The binder covered a largely helical surface on the 5'-3' exonuclease domain of Thermus thermophilus DNA polymerase I, where a patch of leucine, phenylalanine and methionine lay among charged and polar side chains. All structures and binding changes described here were computed, and none was checked by experiment.

Target sequence: RPEQWVDYRALAGDPSDNIPGVKGIGEKTAQRLIREWGSLENLFQHLDQVKPSLREKLQAGMEALALSRKLSQVHTDLPLEVDFG

Starting minibinder, 92 residues: SEEEREREEFLRDVKILFFILIRKFKELEKKGNNKFKEFRKKLSKKVKEAKSVEELKELLKSVVEKVKGVPDSEVKKVRKQIKLIALVLSQQ

Computed backbone of the complex, before any changes:
Amino acid sequence: RPEQWVDYRALAGDPSDNIPGVKGIGEKTAQRLIREWGSLENLFQHLDQVKPSLREKLQAGMEALALSRKLSQVHTDLPLEVDFG
Amino acid sequence: SEEEREREEFLRDVKILFFILIRKFKELEKKGNNKFKEFRKKLSKKVKEAKSVEELKELLKSVVEKVKGVPDSEVKKVRKQIKLIALVLSQQ
Repeated sequence: RPEQWVDYRALAGDPSDNIPGVKGIGEKTAQRLIREWGSLENLFQHLDQVKPSLREKLQAGMEALALSRKLSQVHTDLPLEVDFG
Repeated sequence: SEEEREREEFLRDVKILFFILIRKFKELEKKGNNKFKEFRKKLSKKVKEAKSVEELKELLKSVVEKVKGVPDSEVKKVRKQIKLIALVLSQQ
């Protein structure tokens, strides 16, 4: 399905569109994960059912992707302040 | 549009970070700390149903309040993930 292609590319990477993918996750594993779980959103809802080594790669890869997007933006908003007391 | 697509991908990415946060709460429950179990269940449902970044910002505020005043040794990994989500959301 087309929406699964977007999620697949996020995992496997796509150099032609400057998508690095998740380190340690190749095309075969990315295809299996998307086929098995349907989407990245659903995959991440069920991380406890994923092999621990693969889970750590997925977490690190998506955290890095989200942070990379933040670092490439011009500062446009005030930071969200958090205080735990 | 491309702008709409980027907004949807960002929403997805933030939700993914929240599901990682929810897993950190589940790790506490596996160790016998059930203090946050009902909150975590409600959070999971609200994250799934959220349709905007603004909703996710409000959810993050409720998570911060839930762990406020708790000893850091108890919720260190949860707070680390909260700070990452807050940093990511600050680009909006």

The binder's helix 1 made most of the contacts, setting Ile16, Phe19 and Ile20 around the target's Phe44, with helix 4 also contributing. Each design was compared with its parent, the best design up to that point.

## Design 1: F19Y

Predicted affinity stayed about level with F19Y. On helix 1, the binder's Phe19 had rested against target Phe44 and Gln45. Tyrosine kept both contacts and added a hydrogen bond to target Glu41, perhaps worth little in competition with water. The starting design remained the parent.

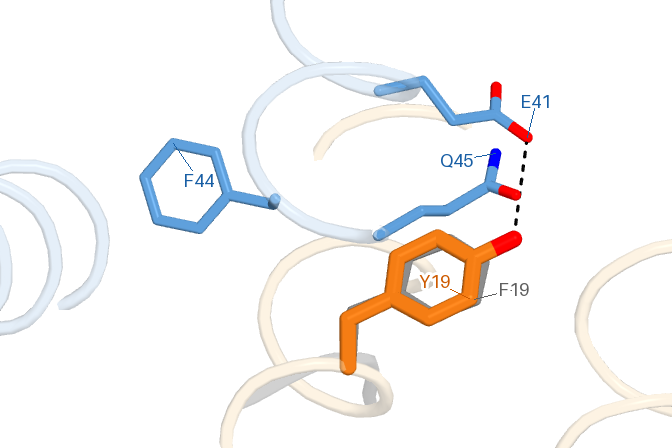
F19Y beside target Glu41, Phe44 and Gln45, with the old side chain gray, the new one orange and target residues blue. Throughout, dashed lines are the polar contacts of just the one model drawn; the text follows the consensus of the predictions, so the two can differ.

## Design 2: R12S+F19Y+R23Y

According to the model, R12S+F19Y+R23Y probably enhanced recognition of the target greatly. The binder's Arg12 had paired with target Asp7 but sat near the like-charged target Arg69, whereas serine made no lasting contact. The binder's Arg23 had similarly crowded target Arg55. Tyrosine there hydrogen-bonded to that arginine and lay against target Leu47 and Asp48, while binder Tyr19 bonded to target Gln45.

Relief of charge repulsion along helix 1 plausibly helped, though no single swap could be credited. All three were carried forward in the new parent.

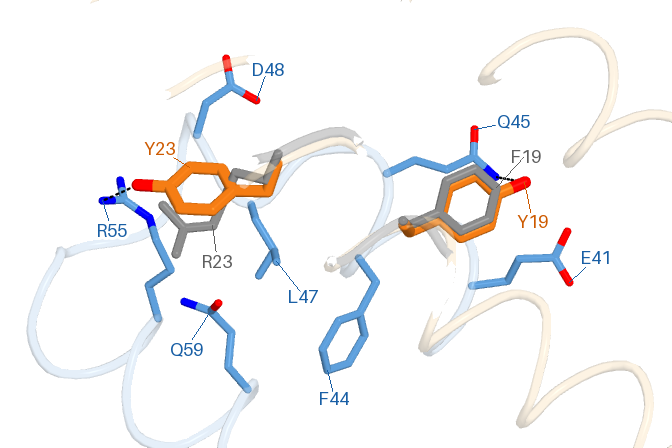
R23Y and F19Y among target Phe44, Gln45, Leu47, Asp48 and Arg55.

## Design 3: S90V

S90V slightly weakened predicted binding and was dropped. Ser90, in the binder's terminal loop, had touched target Pro79. Valine found no stable partner, and the binder shifted, bringing its Glu2 and Glu6 near target Asp77. Those like charges may have contributed to the small loss.

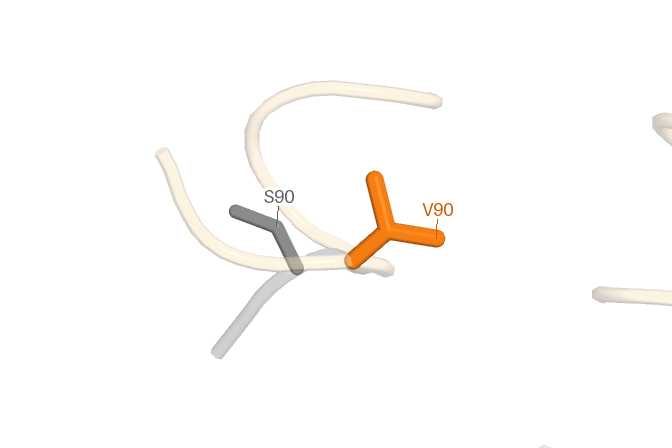
S90V, with the old binder overlaid on the new pose and no target residue near enough to draw.

## Design 4: Y23S+Q91W+Q92R

Modelled binding dropped sharply with Y23S+Q91W+Q92R. Serine at binder position 23 still touched target Leu47 but no longer reached Asp48 or Arg55. In the binder's tail, Trp91 lost the glutamine's contact with target Lys70, and position 92 remained unengaged. The binder also moved on the surface. Losing the aromatic ring was a likely cause, though the tail swaps could have shared the blame. The parent was kept.

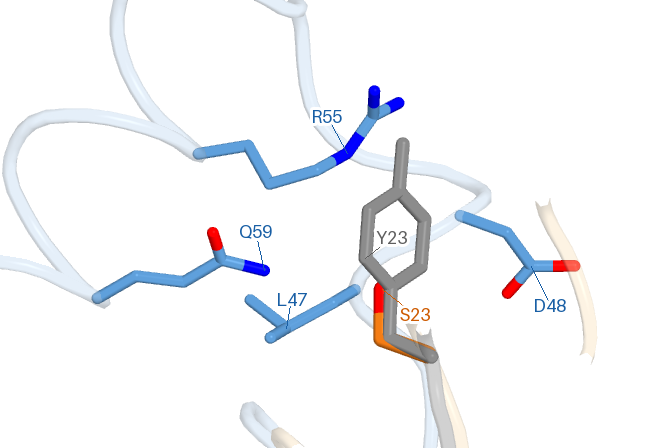
Y23S beside target Leu47, Asp48, Arg55 and Gln59.

## Design 5: K24S

For K24S, the prediction was no real difference, and the parent stood. Serine gave up the hydrogen bond from the binder's Lys24, on helix 1, to target Gln59. That bond seemed dispensable, as polar contacts made by flexible side chains often are.

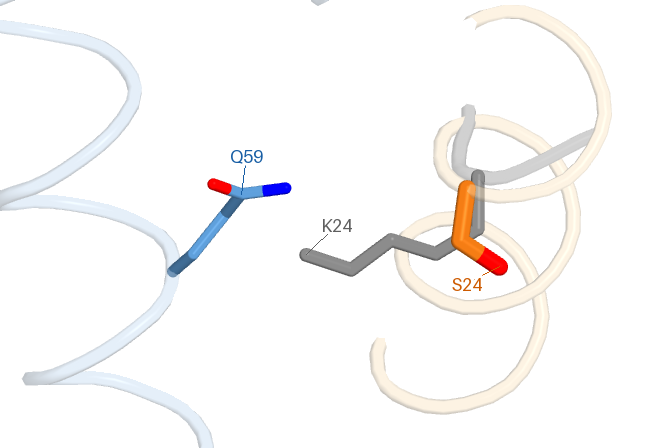
K24S near target Gln59.

## Design 6: I20L+Y23M+Q92N

Given I20L+Y23M+Q92N, the model expected greatly diminished binding. The binder's Leu20 kept the isoleucine's contacts with target Phe44 and Gln59 and added Glu63, while binder Asn92 only grazed target Leu71. Methionine at position 23 touched target Asp48 but lost Leu47 and the bond to Arg55. Suspicion again fell on the missing tyrosine, although leucine's different shape could also have mattered. None of these swaps was retained.

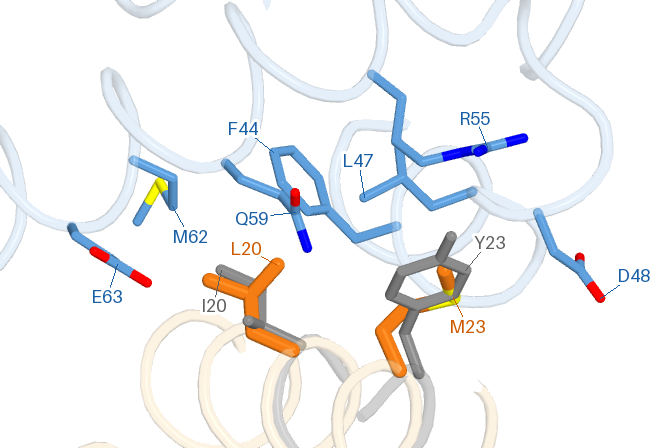
I20L and Y23M among target Phe44, Leu47, Asp48, Arg55, Gln59 and Glu63.

## Design 7: S90K

Computed affinity was essentially flat with S90K, so the parent stayed. Like valine, lysine in this loop lost the contact with target Pro79 and came with a shifted pose. Losing that contact was therefore unlikely to explain valine's small penalty by itself.

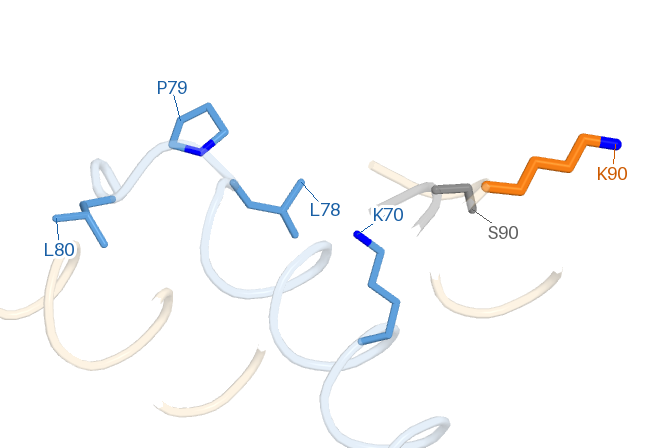
S90K near target Lys70, Leu78, Pro79 and Leu80.

## Design 8: Y23N

By the model's account, Y23N probably impaired recognition, and it was discarded. Asparagine touched target Leu47 and hydrogen-bonded to the backbone of target Asp48, but made no contact with Arg55. This swap isolated binder position 23 and suggested that a short polar group could not replace tyrosine's reach and broad ring.

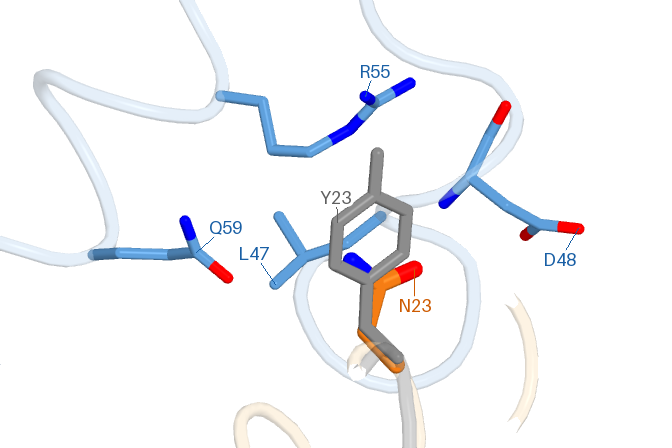
Y23N beside target Leu47, Asp48, Arg55 and Gln59.

## Design 9: D13E

D13E strengthened predicted binding and joined the parent. On helix 1, both aspartate and glutamate formed a salt bridge with target Arg69. Elsewhere, binder Ser12 gained a hydrogen bond to target Glu41 and binder Tyr23 reached target Gln59, while binder Glu9 lost its own bridge to target Arg69. Glutamate's extra methylene may have let the charges pair with the helix seated more comfortably.

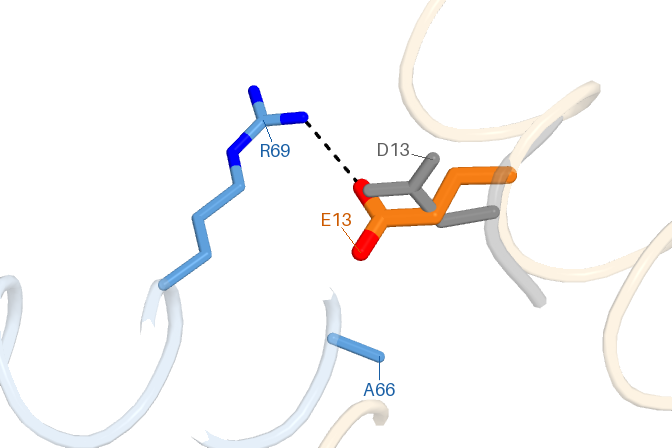
D13E beside target Ala66 and Arg69.

## Design 10: Y19L+I20T+S90Q

With Y19L+I20T+S90Q, computed binding fell steeply, leaving the parent in place. The binder's Ile20 had spanned target Phe44, Gln59 and Glu63, but the smaller, more polar threonine reached only Gln59. Binder Leu19 stayed against target Phe44 and Gln45 without the hydrogen bond, and binder Gln90 lost a backbone hydrogen bond to target Lys70. Poorer hydrophobic packing at position 20 was a plausible cause, but was not tested alone.

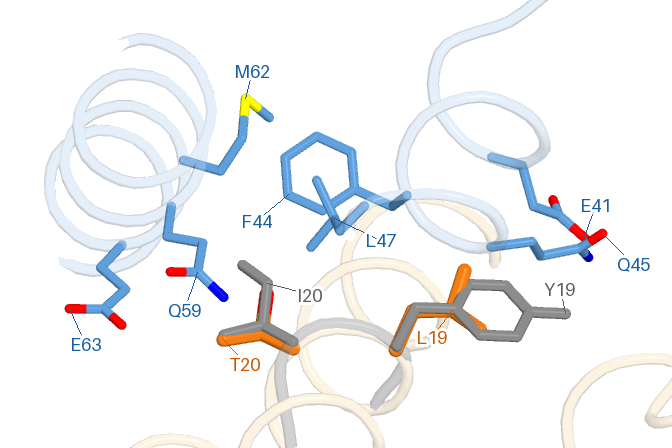
Y19L and I20T among target Glu41, Phe44, Gln45, Gln59 and Glu63.

## Design 11: I16E

The predicted verdict on I16E was far worse binding, and the swap was rejected. The binder's Ile16 had nestled against target Leu40, Glu41, Phe44 and Met62. Glutamate still met the three hydrophobic residues, and the binder shifted. A carboxylate in such a greasy site presumably paid heavily for shedding water, with no positive partner in return.

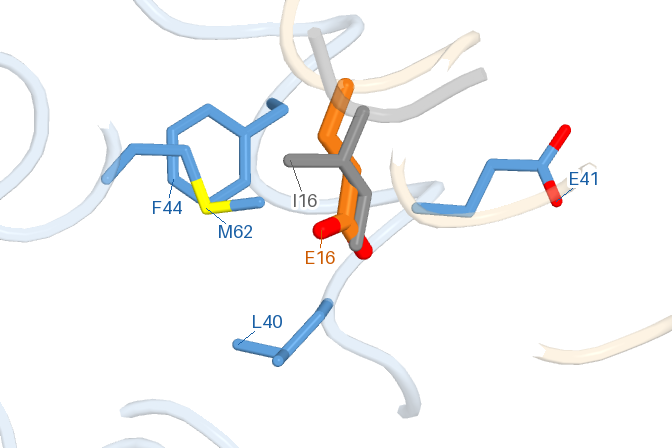
I16E against target Leu40, Glu41, Phe44 and Met62.

## Design 12: Q81R

Given Q81R, binding was expected to improve. On helix 4, the binder's Gln81 had only brushed target Glu63. The longer, positive arginine formed a salt bridge with it, and binder Leu17 also came against that glutamate. Supplying a partner for this acidic residue probably explained the gain, and the design became the parent.

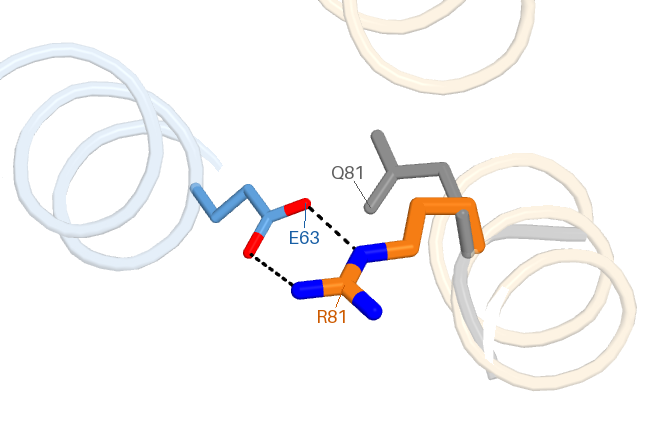
Q81R beside target Glu63.

## Design 13: I16V

Predicted affinity held roughly steady with I16V, and the parent kept isoleucine. Valine preserved the contacts with target Leu40, Phe44 and Met62 and also touched Glu41. Set beside the glutamate result, this suggested that nonpolar character mattered more here than exact size.

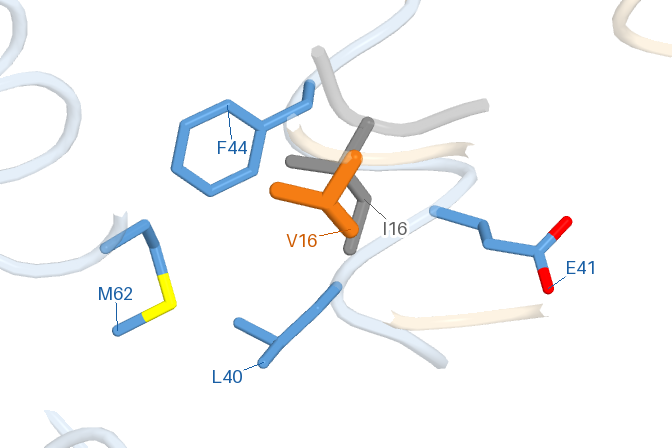
I16V against target Leu40, Glu41, Phe44 and Met62.

## Design 14: Y19S

In the model, Y19S probably left recognition intact, and the parent was unchanged. Serine still touched target Phe44 but lost the packing and hydrogen bond with target Gln45, which the binder's Lys48 now contacted. The ring at binder position 19 apparently contributed little despite its contacts.

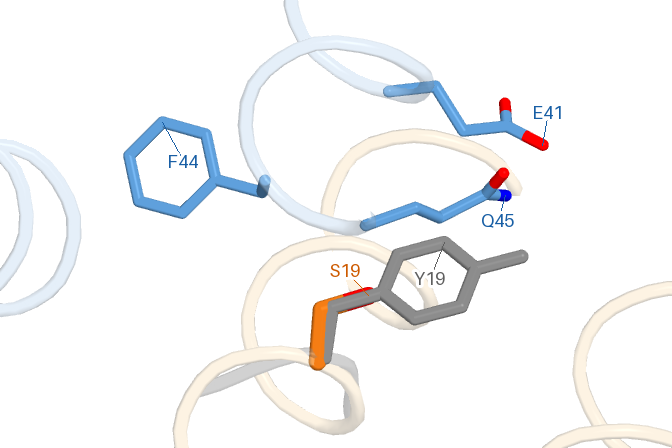
Y19S beside target Glu41, Phe44 and Gln45.

## What the predictions favored

Design 12 was the best overall, carrying R12S+D13E+F19Y+R23Y+Q81R. It was predicted to bind far better than the start, with a confidently modelled interface.

Final sequence: SEEEREREEFLSEVKILFYILIYKFKELEKKGNNKFKEFRKKLSKKVKEAKSVEELKELLKSVVEKVKGVPDSEVKKVRKRIKLIALVLSQQ

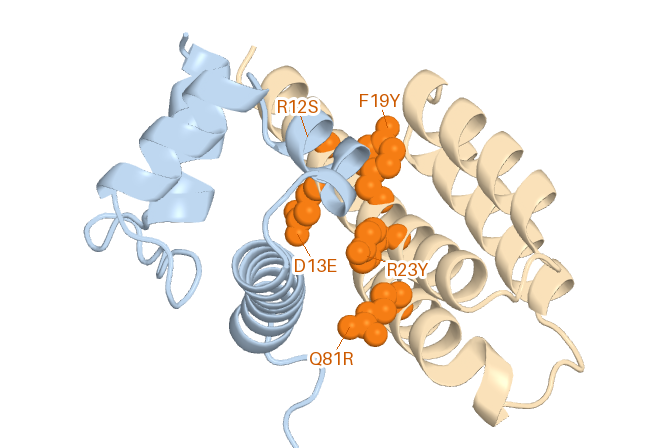
The final complex, with the target pale blue, the binder pale orange and side chains that differ from the start as orange spheres.

The predictions favored an interface carried by the binder's helix 1. Position 16 suited isoleucine or valine against target Leu40, Phe44 and Met62, and position 23 suited tyrosine reaching target Leu47, Asp48 and Arg55. Isoleucine at 20 and serine at 12 were supported only by combined swaps. Around this core, complementary charges were preferred: binder Glu13 for target Arg69 and, from helix 4, binder Arg81 for target Glu63. Binder positions 19 and 24 were forgiving.

The changes the predictions disfavored were a negative charge at binder position 16, loss of the tyrosine at 23 and, mildly, valine at 90. Less certainly, they argued against a small polar residue at 20 and against arginines at 12 and 23 facing the target's own.